Our target is a DUF2399 domain-containing protein from Micromonospora sp. KC723.

Here is its sequence: MKHALTLREIRRLAPLRLAPQTVHVCENPRVLEAAADVGAAAAIVCTMGNPTTVTLALLDAVMESPDVRLLYHGDFDWPGIAIADRIMRRYHAQPWQFMAADYRWAVAQATERGTPQQPLTGRASETPWDPALSSAMAETATAIHEEAVIGRLLDDLRRRR

And here is the starting minibinder: MISAFLLIRPLLDEPEDEEDEGRIRRVRLADGSYLYAVVFRKGGHRFQLEVYSDEPLTLAELRRFIR

In silico complex, binder last:
Amino acid sequence: MKHALTLREIRRLAPLRLAPQTVHVCENPRVLEAAADVGAAAAIVCTMGNPTTVTLALLDAVMESPDVRLLYHGDFDWPGIAIADRIMRRYHAQPWQFMAADYRWAVAQATERGTPQQPLTGRASETPWDPALSSAMAETATAIHEEAVIGRLLDDLRRRR
Amino acid sequence: MISAFLLIRPLLDEPEDEEDEGRIRRVRLADGSYLYAVVFRKGGHRFQLEVYSDEPLTLAELRRFIR
């Protein structure tokens, strides 16, 4: 016979446990705010620009749930690539609009709109999930931060009909 | 279908009420929608799980996000 669980009983029975679902990981709280405004229908973890140690603690807690899958988006700059590689290796996360084609699209959008582009600096890192991404970034030498692509991220977060 | 989504984020400032840790709270928002929030800890850090919904959720509907 099943018994009704209260929300207090959920905490007593186990630490945080998510139902099976895909969780989208982002860094910038503006993605979170935009998703709330449009009534997103997806699960989101926002790291809020916290240090990597805090981010890993958060994702460790999320991944204690055995049937959660992570989709990860980060900044298109070399520090962001390094963080993304670490997260993808640790959790077997998949890229969320974080491929060479996505980068090239974002650069084209910035150029078309006349948006000031940030130079890409620092030591190049490999992108094992898509080797073309590292090459495209090195050739173009433009950094693209999460804010520049919020609209495209939101398209994936909207409820499908 | 219920229009609802799950968000999880770090807490930058400490929560004001430690007794809310692990307890899900329902908040009615200014636009008439609902927020279900619970604080949890991992690795010495505090985080908040949030479920935003246009309508009140039953326990069965909440279990779509948390178990």

Every structure and binding effect I describe comes from computation, not experiment.

Trial 1: introducing S3D and R26E is predicted to raise binding. Binder position 3 has no steady contact with either residue. Position 26 has none as arginine, but as glutamate it forms a salt bridge and a backbone hydrogen bond with target Arg8 and rests against target Ile10. Nearby, binder Gly22 and Ile24 gain backbone bonds too. An acid plausibly suits this arginine-rich stretch and helps the strands pair, though I can't separate the two substitutions. This design becomes the template, the best so far, on which we build.

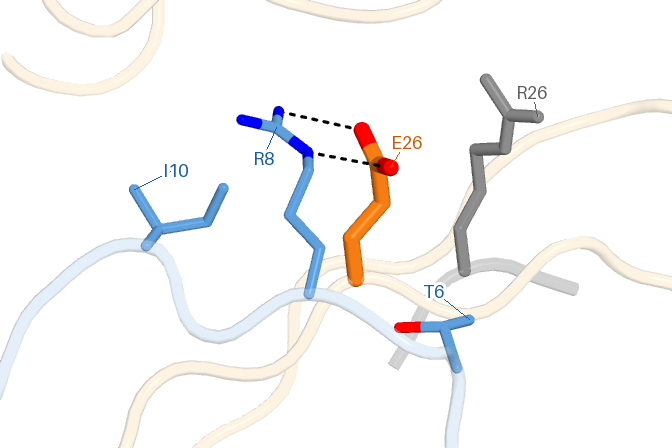
R26E beside target Thr6, Arg8 and Ile10, with the old side chain gray, the new one orange and the target's residues blue. Throughout, dashed lines are the polar contacts of just the one model drawn; the description keeps to bonds found in a majority of the models.

Trial 2: according to the structural model, F5W with I66G sharply decreases binding. Binder Phe5, on the first strand, lies against target Ala36 and Ala40, while binder Ile66 only grazes the target around Leu18. The variant has no reliable pose, so I can only guess that tryptophan is too bulky, or that glycine loosens the binder's tail. We keep the template.

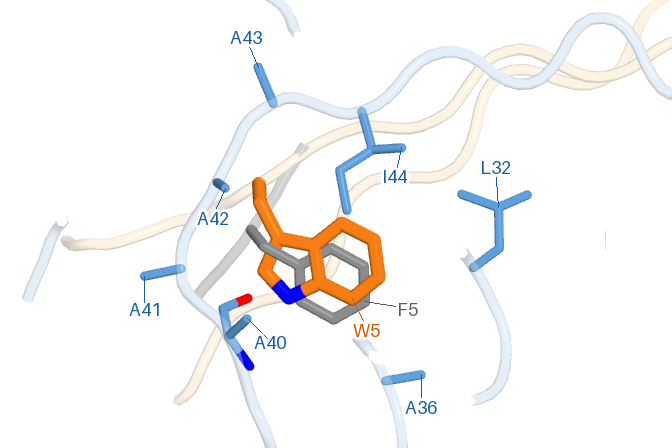
F5W among target Leu32, Ala36, Ala40 and Ile44.

Here's my read on trial 3, F5L with R23K: a predicted gain in affinity. Binder Leu5 keeps the contacts with target Ala36 and Ala40 and adds Ala35 and Ile44, while its neighbors gain backbone bonds to target Ala42. Binder Lys23 still touches target Glu9 and Arg12 but loses the salt bridge to Glu9. I suspect leucine lets the first strand settle more snugly. Both substitutions enter the template.

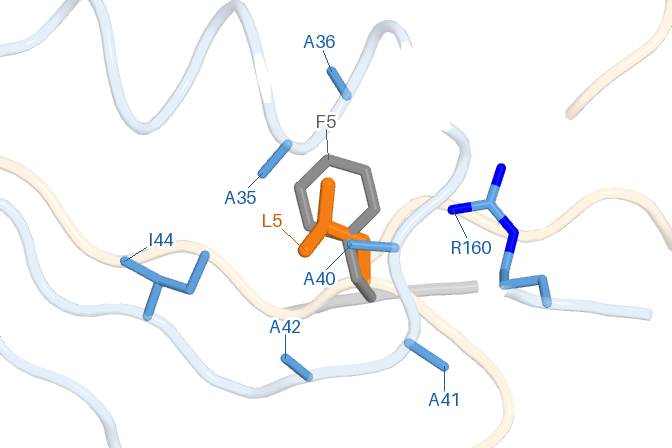
F5L with target Ala35, Ala36, Ala40 and Ile44.

In trial 4, with G22M, I24Y and R67Q, the predicted affinity falls steeply. All three original residues make backbone bonds to the target: Gly22 to its Leu13, Ile24 to its Ile10 and Arg11, and Arg67 to its Arg17. Larger side chains at 22 and 24 might disrupt that pairing, but the variant can't be placed with confidence, so the cause stays open. The template stands.

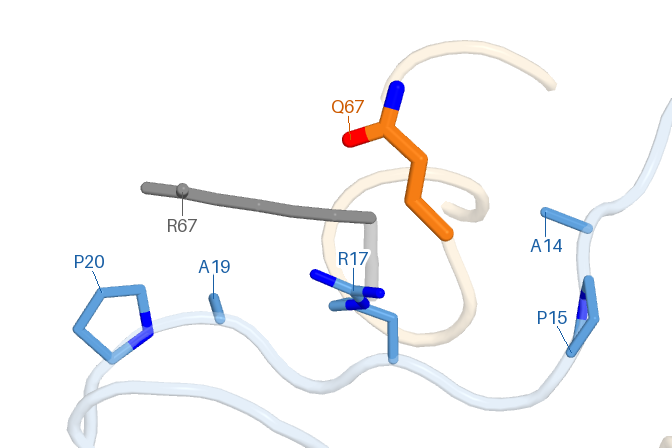
R67Q near target Pro15, Arg17 and Ala19.

The way I see it, trial 5, combining L7A, V27T and L59E, is a gain for modelled binding. Binder position 7 keeps touching target Leu32 but gives up Ile44. Position 27, on the binder's second strand, trades target Ala4 for Leu5 and Thr6, and threonine is generally comfortable in strands. In the binder's helix, Glu59 makes a salt bridge with target Arg11, where leucine merely leaned. Any of these could contribute, and all three join the template.

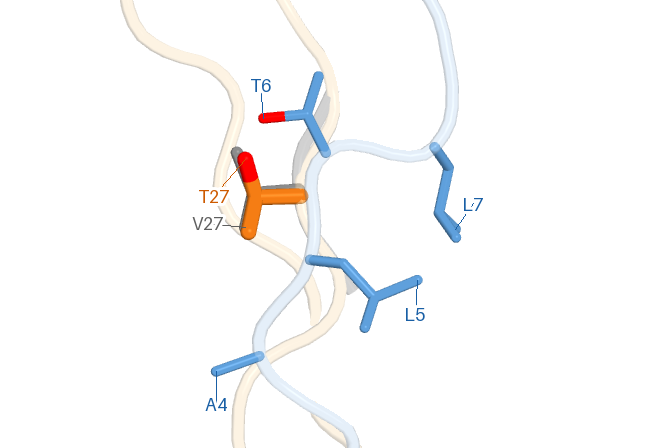
V27T alongside target Ala4, Leu5, Thr6 and Leu7.

Trial 6: introducing E21D and Y52R is expected to leave binding intact. Binder position 21 bonds to target Arg12 through its backbone, which the shorter acid can still do. Binder Tyr52 hardly reaches target Arg160, and arginine brings a like charge near it with no evident net cost. Neither substitution is kept.

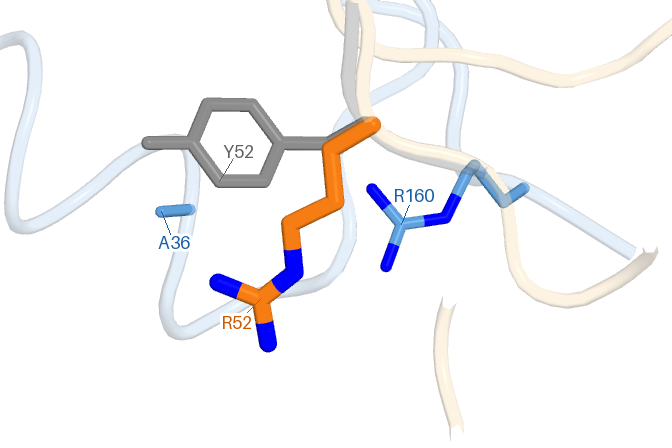
Y52R with target Ala36 and Arg160.

Trial 7: according to the structural model, E19Q with E59K leaves binding essentially unaffected. Binder position 19 goes from no steady contact to brushing target Arg12. Binder Lys59 gives up the salt bridge with target Arg11 and lies against Ile10 instead. Since we can reverse the charge, that bridge seems dispensable. The template is unchanged.

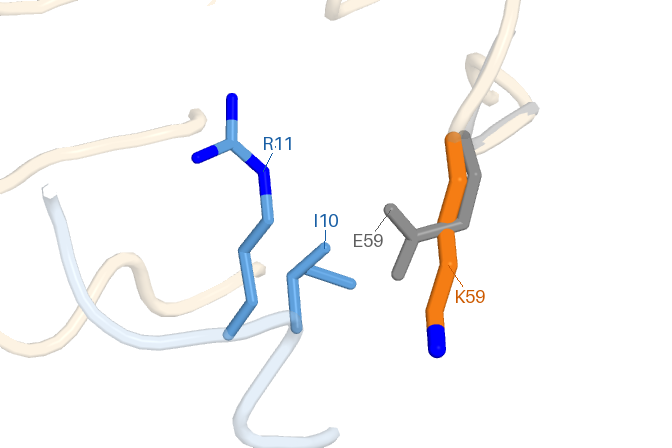
E59K beside target Ile10 and Arg11.

Here's my read on trial 8, L5F with A7G: a loss in predicted affinity. Binder Phe5 adds target Leu32, Ala35 and Ala40 to leucine's contacts, while binder Gly7 only skims Leu32, on which alanine rests. Elsewhere, some packing against target Ile10, Leu13 and Arg17 disappears. Glycine may weaken the strand, or the ring may shift how it sits. We keep neither.

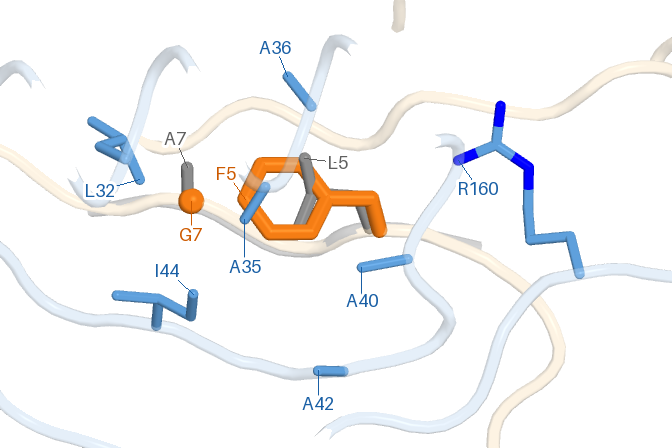
L5F and A7G facing target Leu32, Ala36, Ala40 and Ile44.

In trial 9, with L5Q, E21L and R67M, the computed affinity falls. Binder Leu21 retains the backbone bond to target Arg12. Binder Met67 retains the one to target Arg17 and adds packing, but loses a bond to target Arg11. Binder Gln5 only grazes the nonpolar patch that leucine covers, and binder Ala4 loses its backbone bond to target Ala42. A polar group on that patch is my main suspect. The template stays.

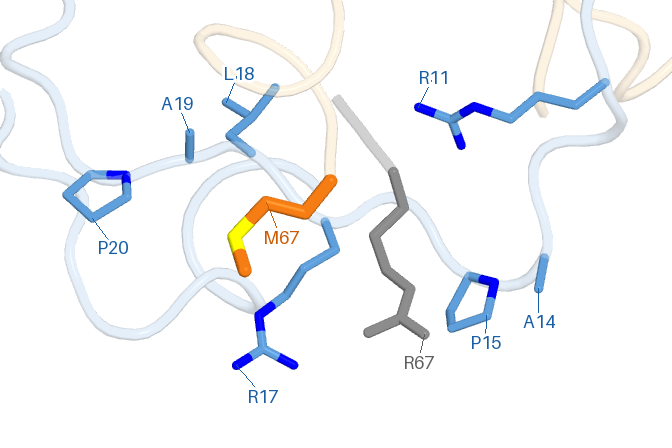
R67M among target Arg11, Arg17, Leu18 and Ala19.

The way I see it, trial 10, with K42R, Y52F and R64A, is a non-event for predicted binding. Binder Arg42 reproduces lysine's packing on the target's helix and its salt bridge to target Glu64, so either long, positive side chain seems to serve. Binder positions 52 and 64 are marginal contacts before and after. Nothing carries forward.

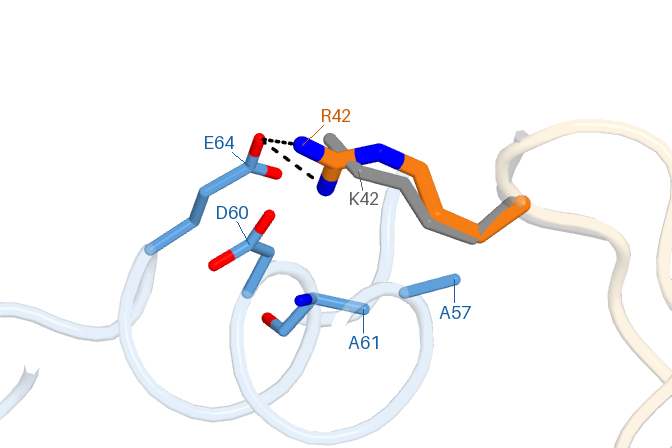
K42R against target Ala57, Asp60, Ala61 and Glu64.

Trial 11: introducing F40Y and F47L is predicted to lower binding greatly. Binder Phe40 covers target Leu13 and Leu16, whereas tyrosine meets Pro15 and Leu16. Binder Phe47 spans target Val54, Ala57 and Leu58; leucine keeps only Leu58 and picks up Leu16. The pose shifts, and binder Pro10 and Val38 lose contacts as well. I infer that these rings help seat the binder, but can't say whether the added hydroxyl or the lost bulk matters more. Both substitutions are dropped.

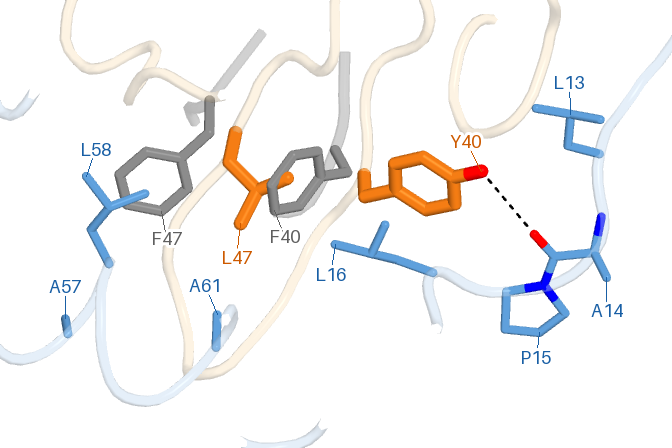
F40Y and F47L with target Leu13, Pro15, Leu16, Ala57 and Leu58.

Trial 12: according to the structural model, L5F with L6Q strongly decreases binding. Binder Phe5 again touches more of the target than leucine does. Binder Gln6 keeps the backbone bonds and the contact with target Ala43, even adding a hydrogen bond to target Gln21. But binder Ala4 loses its backbone bond, and binder Asp54 its salt bridge. Perhaps the ring crowds the strand, or partly burying an amide costs more than the new bond repays. We stay with the template.

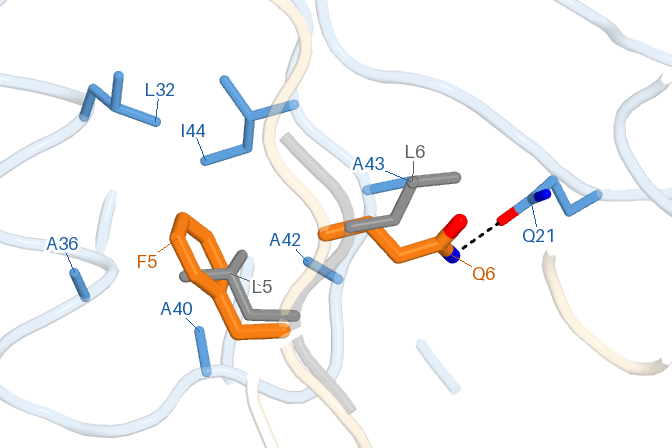
L5F and L6Q near target Gln21, Ala36, Ala43 and Ile44.

Here's my read on trial 13, A7E with R25K: probably no real difference in computed affinity. Binder Glu7 touches target Leu32 just as alanine does, presumably through its nonpolar stem. Binder position 25 exchanges glancing contacts with target Arg8 and Glu9 for packing against Thr6. Both positions look tolerant, and the template holds.

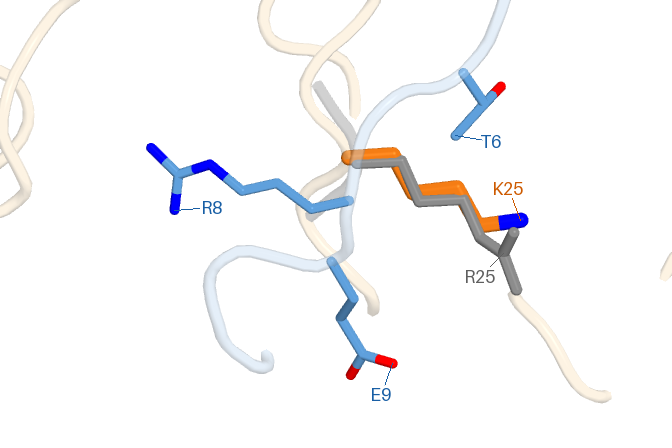
R25K beside target Thr6, Arg8 and Glu9.

In trial 14, with L62K and R63Q, the modelled affinity falls. Binder Leu62 brushes target Ile10, and binder Arg63 lies against target Arg11; neither replacement makes steady contact. The binder's loop at 21 and 22 also loses backbone bonds to target Arg12 and Leu13. Leucine may help position the binder's helix, a job a charged residue would do poorly. Neither substitution is retained.

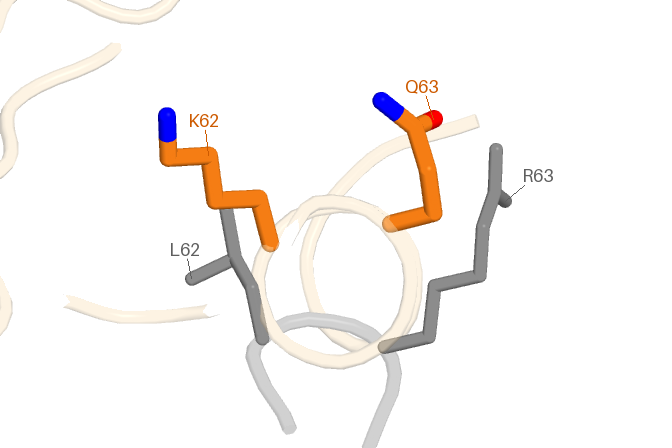
R63Q and L62K, with the old binder laid onto the new pose.

The way I see it, trial 15, H45D with D54P, is a predicted loss for binding. Binder Asp45 still touches target Val54, as histidine does, but puts a charge against a nonpolar side chain. Binder Pro54 loses aspartate's salt bridge to target Arg160 and may constrain its loop. Either could be responsible, and the template remains.

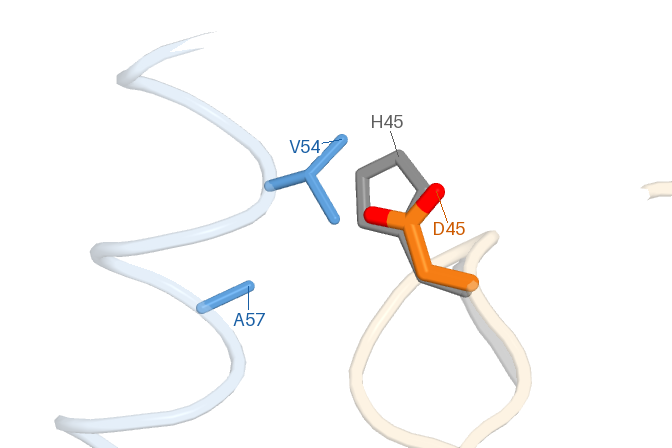
H45D next to target Val54 and Ala57.

Trial 16: introducing R9S and R63A is expected to leave binding intact. Binder Ser9 touches target Met48, as arginine does. Binder Ala63 no longer reaches target Arg11, removing both a contact and a nearby like charge, and binder Glu59 loses its salt bridge. These effects may be small or may cancel. The template is unchanged.

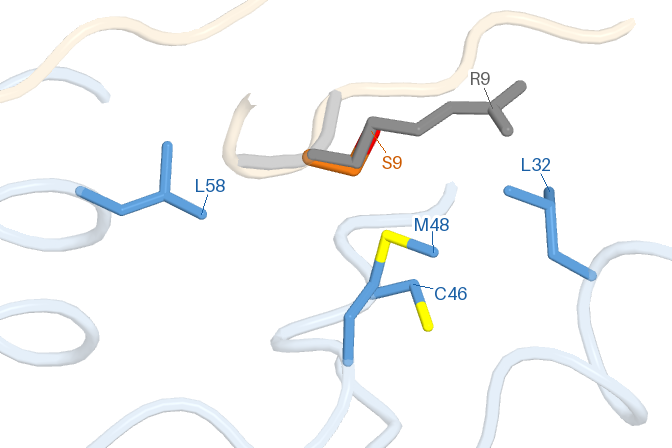
R9S with target Leu32, Cys46, Met48 and Leu58.

So the best design is the template from trial 5, predicted to bind far better than the start. It carries S3D, F5L, L7A, R23K, R26E, V27T and L59E.

Here is its sequence: MIDALLAIRPLLDEPEDEEDEGKIRETRLADGSYLYAVVFRKGGHRFQLEVYSDEPLTEAELRRFIR

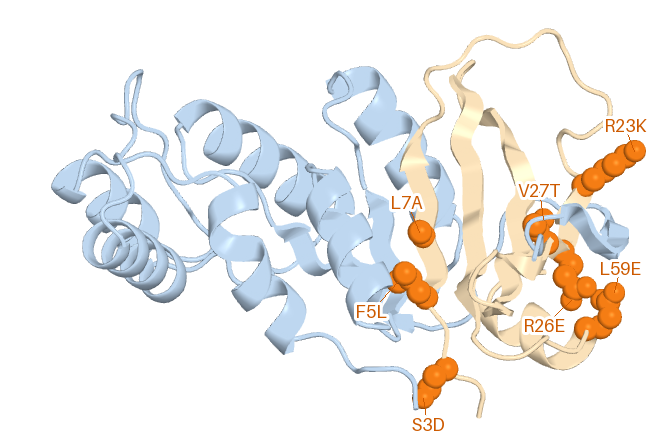
The whole final complex, with the target pale blue, the binder pale orange and the side chains that differ from the start as orange spheres.

What does this target want? Bearing in mind that every substitution is tested in company, the predictions favor backbone pairing in two places: binder residues 4 to 8 along target Ala42 to Cys46, and binder residues 22 to 28 along target Leu5 to Leu13. On the binder's first stretch, they favor leucines at 5 and 6; on the second, Gly22, Ile24 and a glutamate at 26 facing target Arg8. They also favor keeping binder Pro10, Phe40 and Phe47 against largely nonpolar surface, with lysine or arginine at 42 reaching target Glu64.

Binder positions 9, 25, 52, 59 and 64 look permissive, and position 7 accepts alanine or glutamate. The predictions lean against aromatic or polar residues at 5, glutamine at 6, glycine at 7 or 66, extra bulk at 22 and 24, aspartate at 45, proline at 54 and lysine at 62. And they caution against trusting extra contacts at one residue when pairing or packing is lost elsewhere.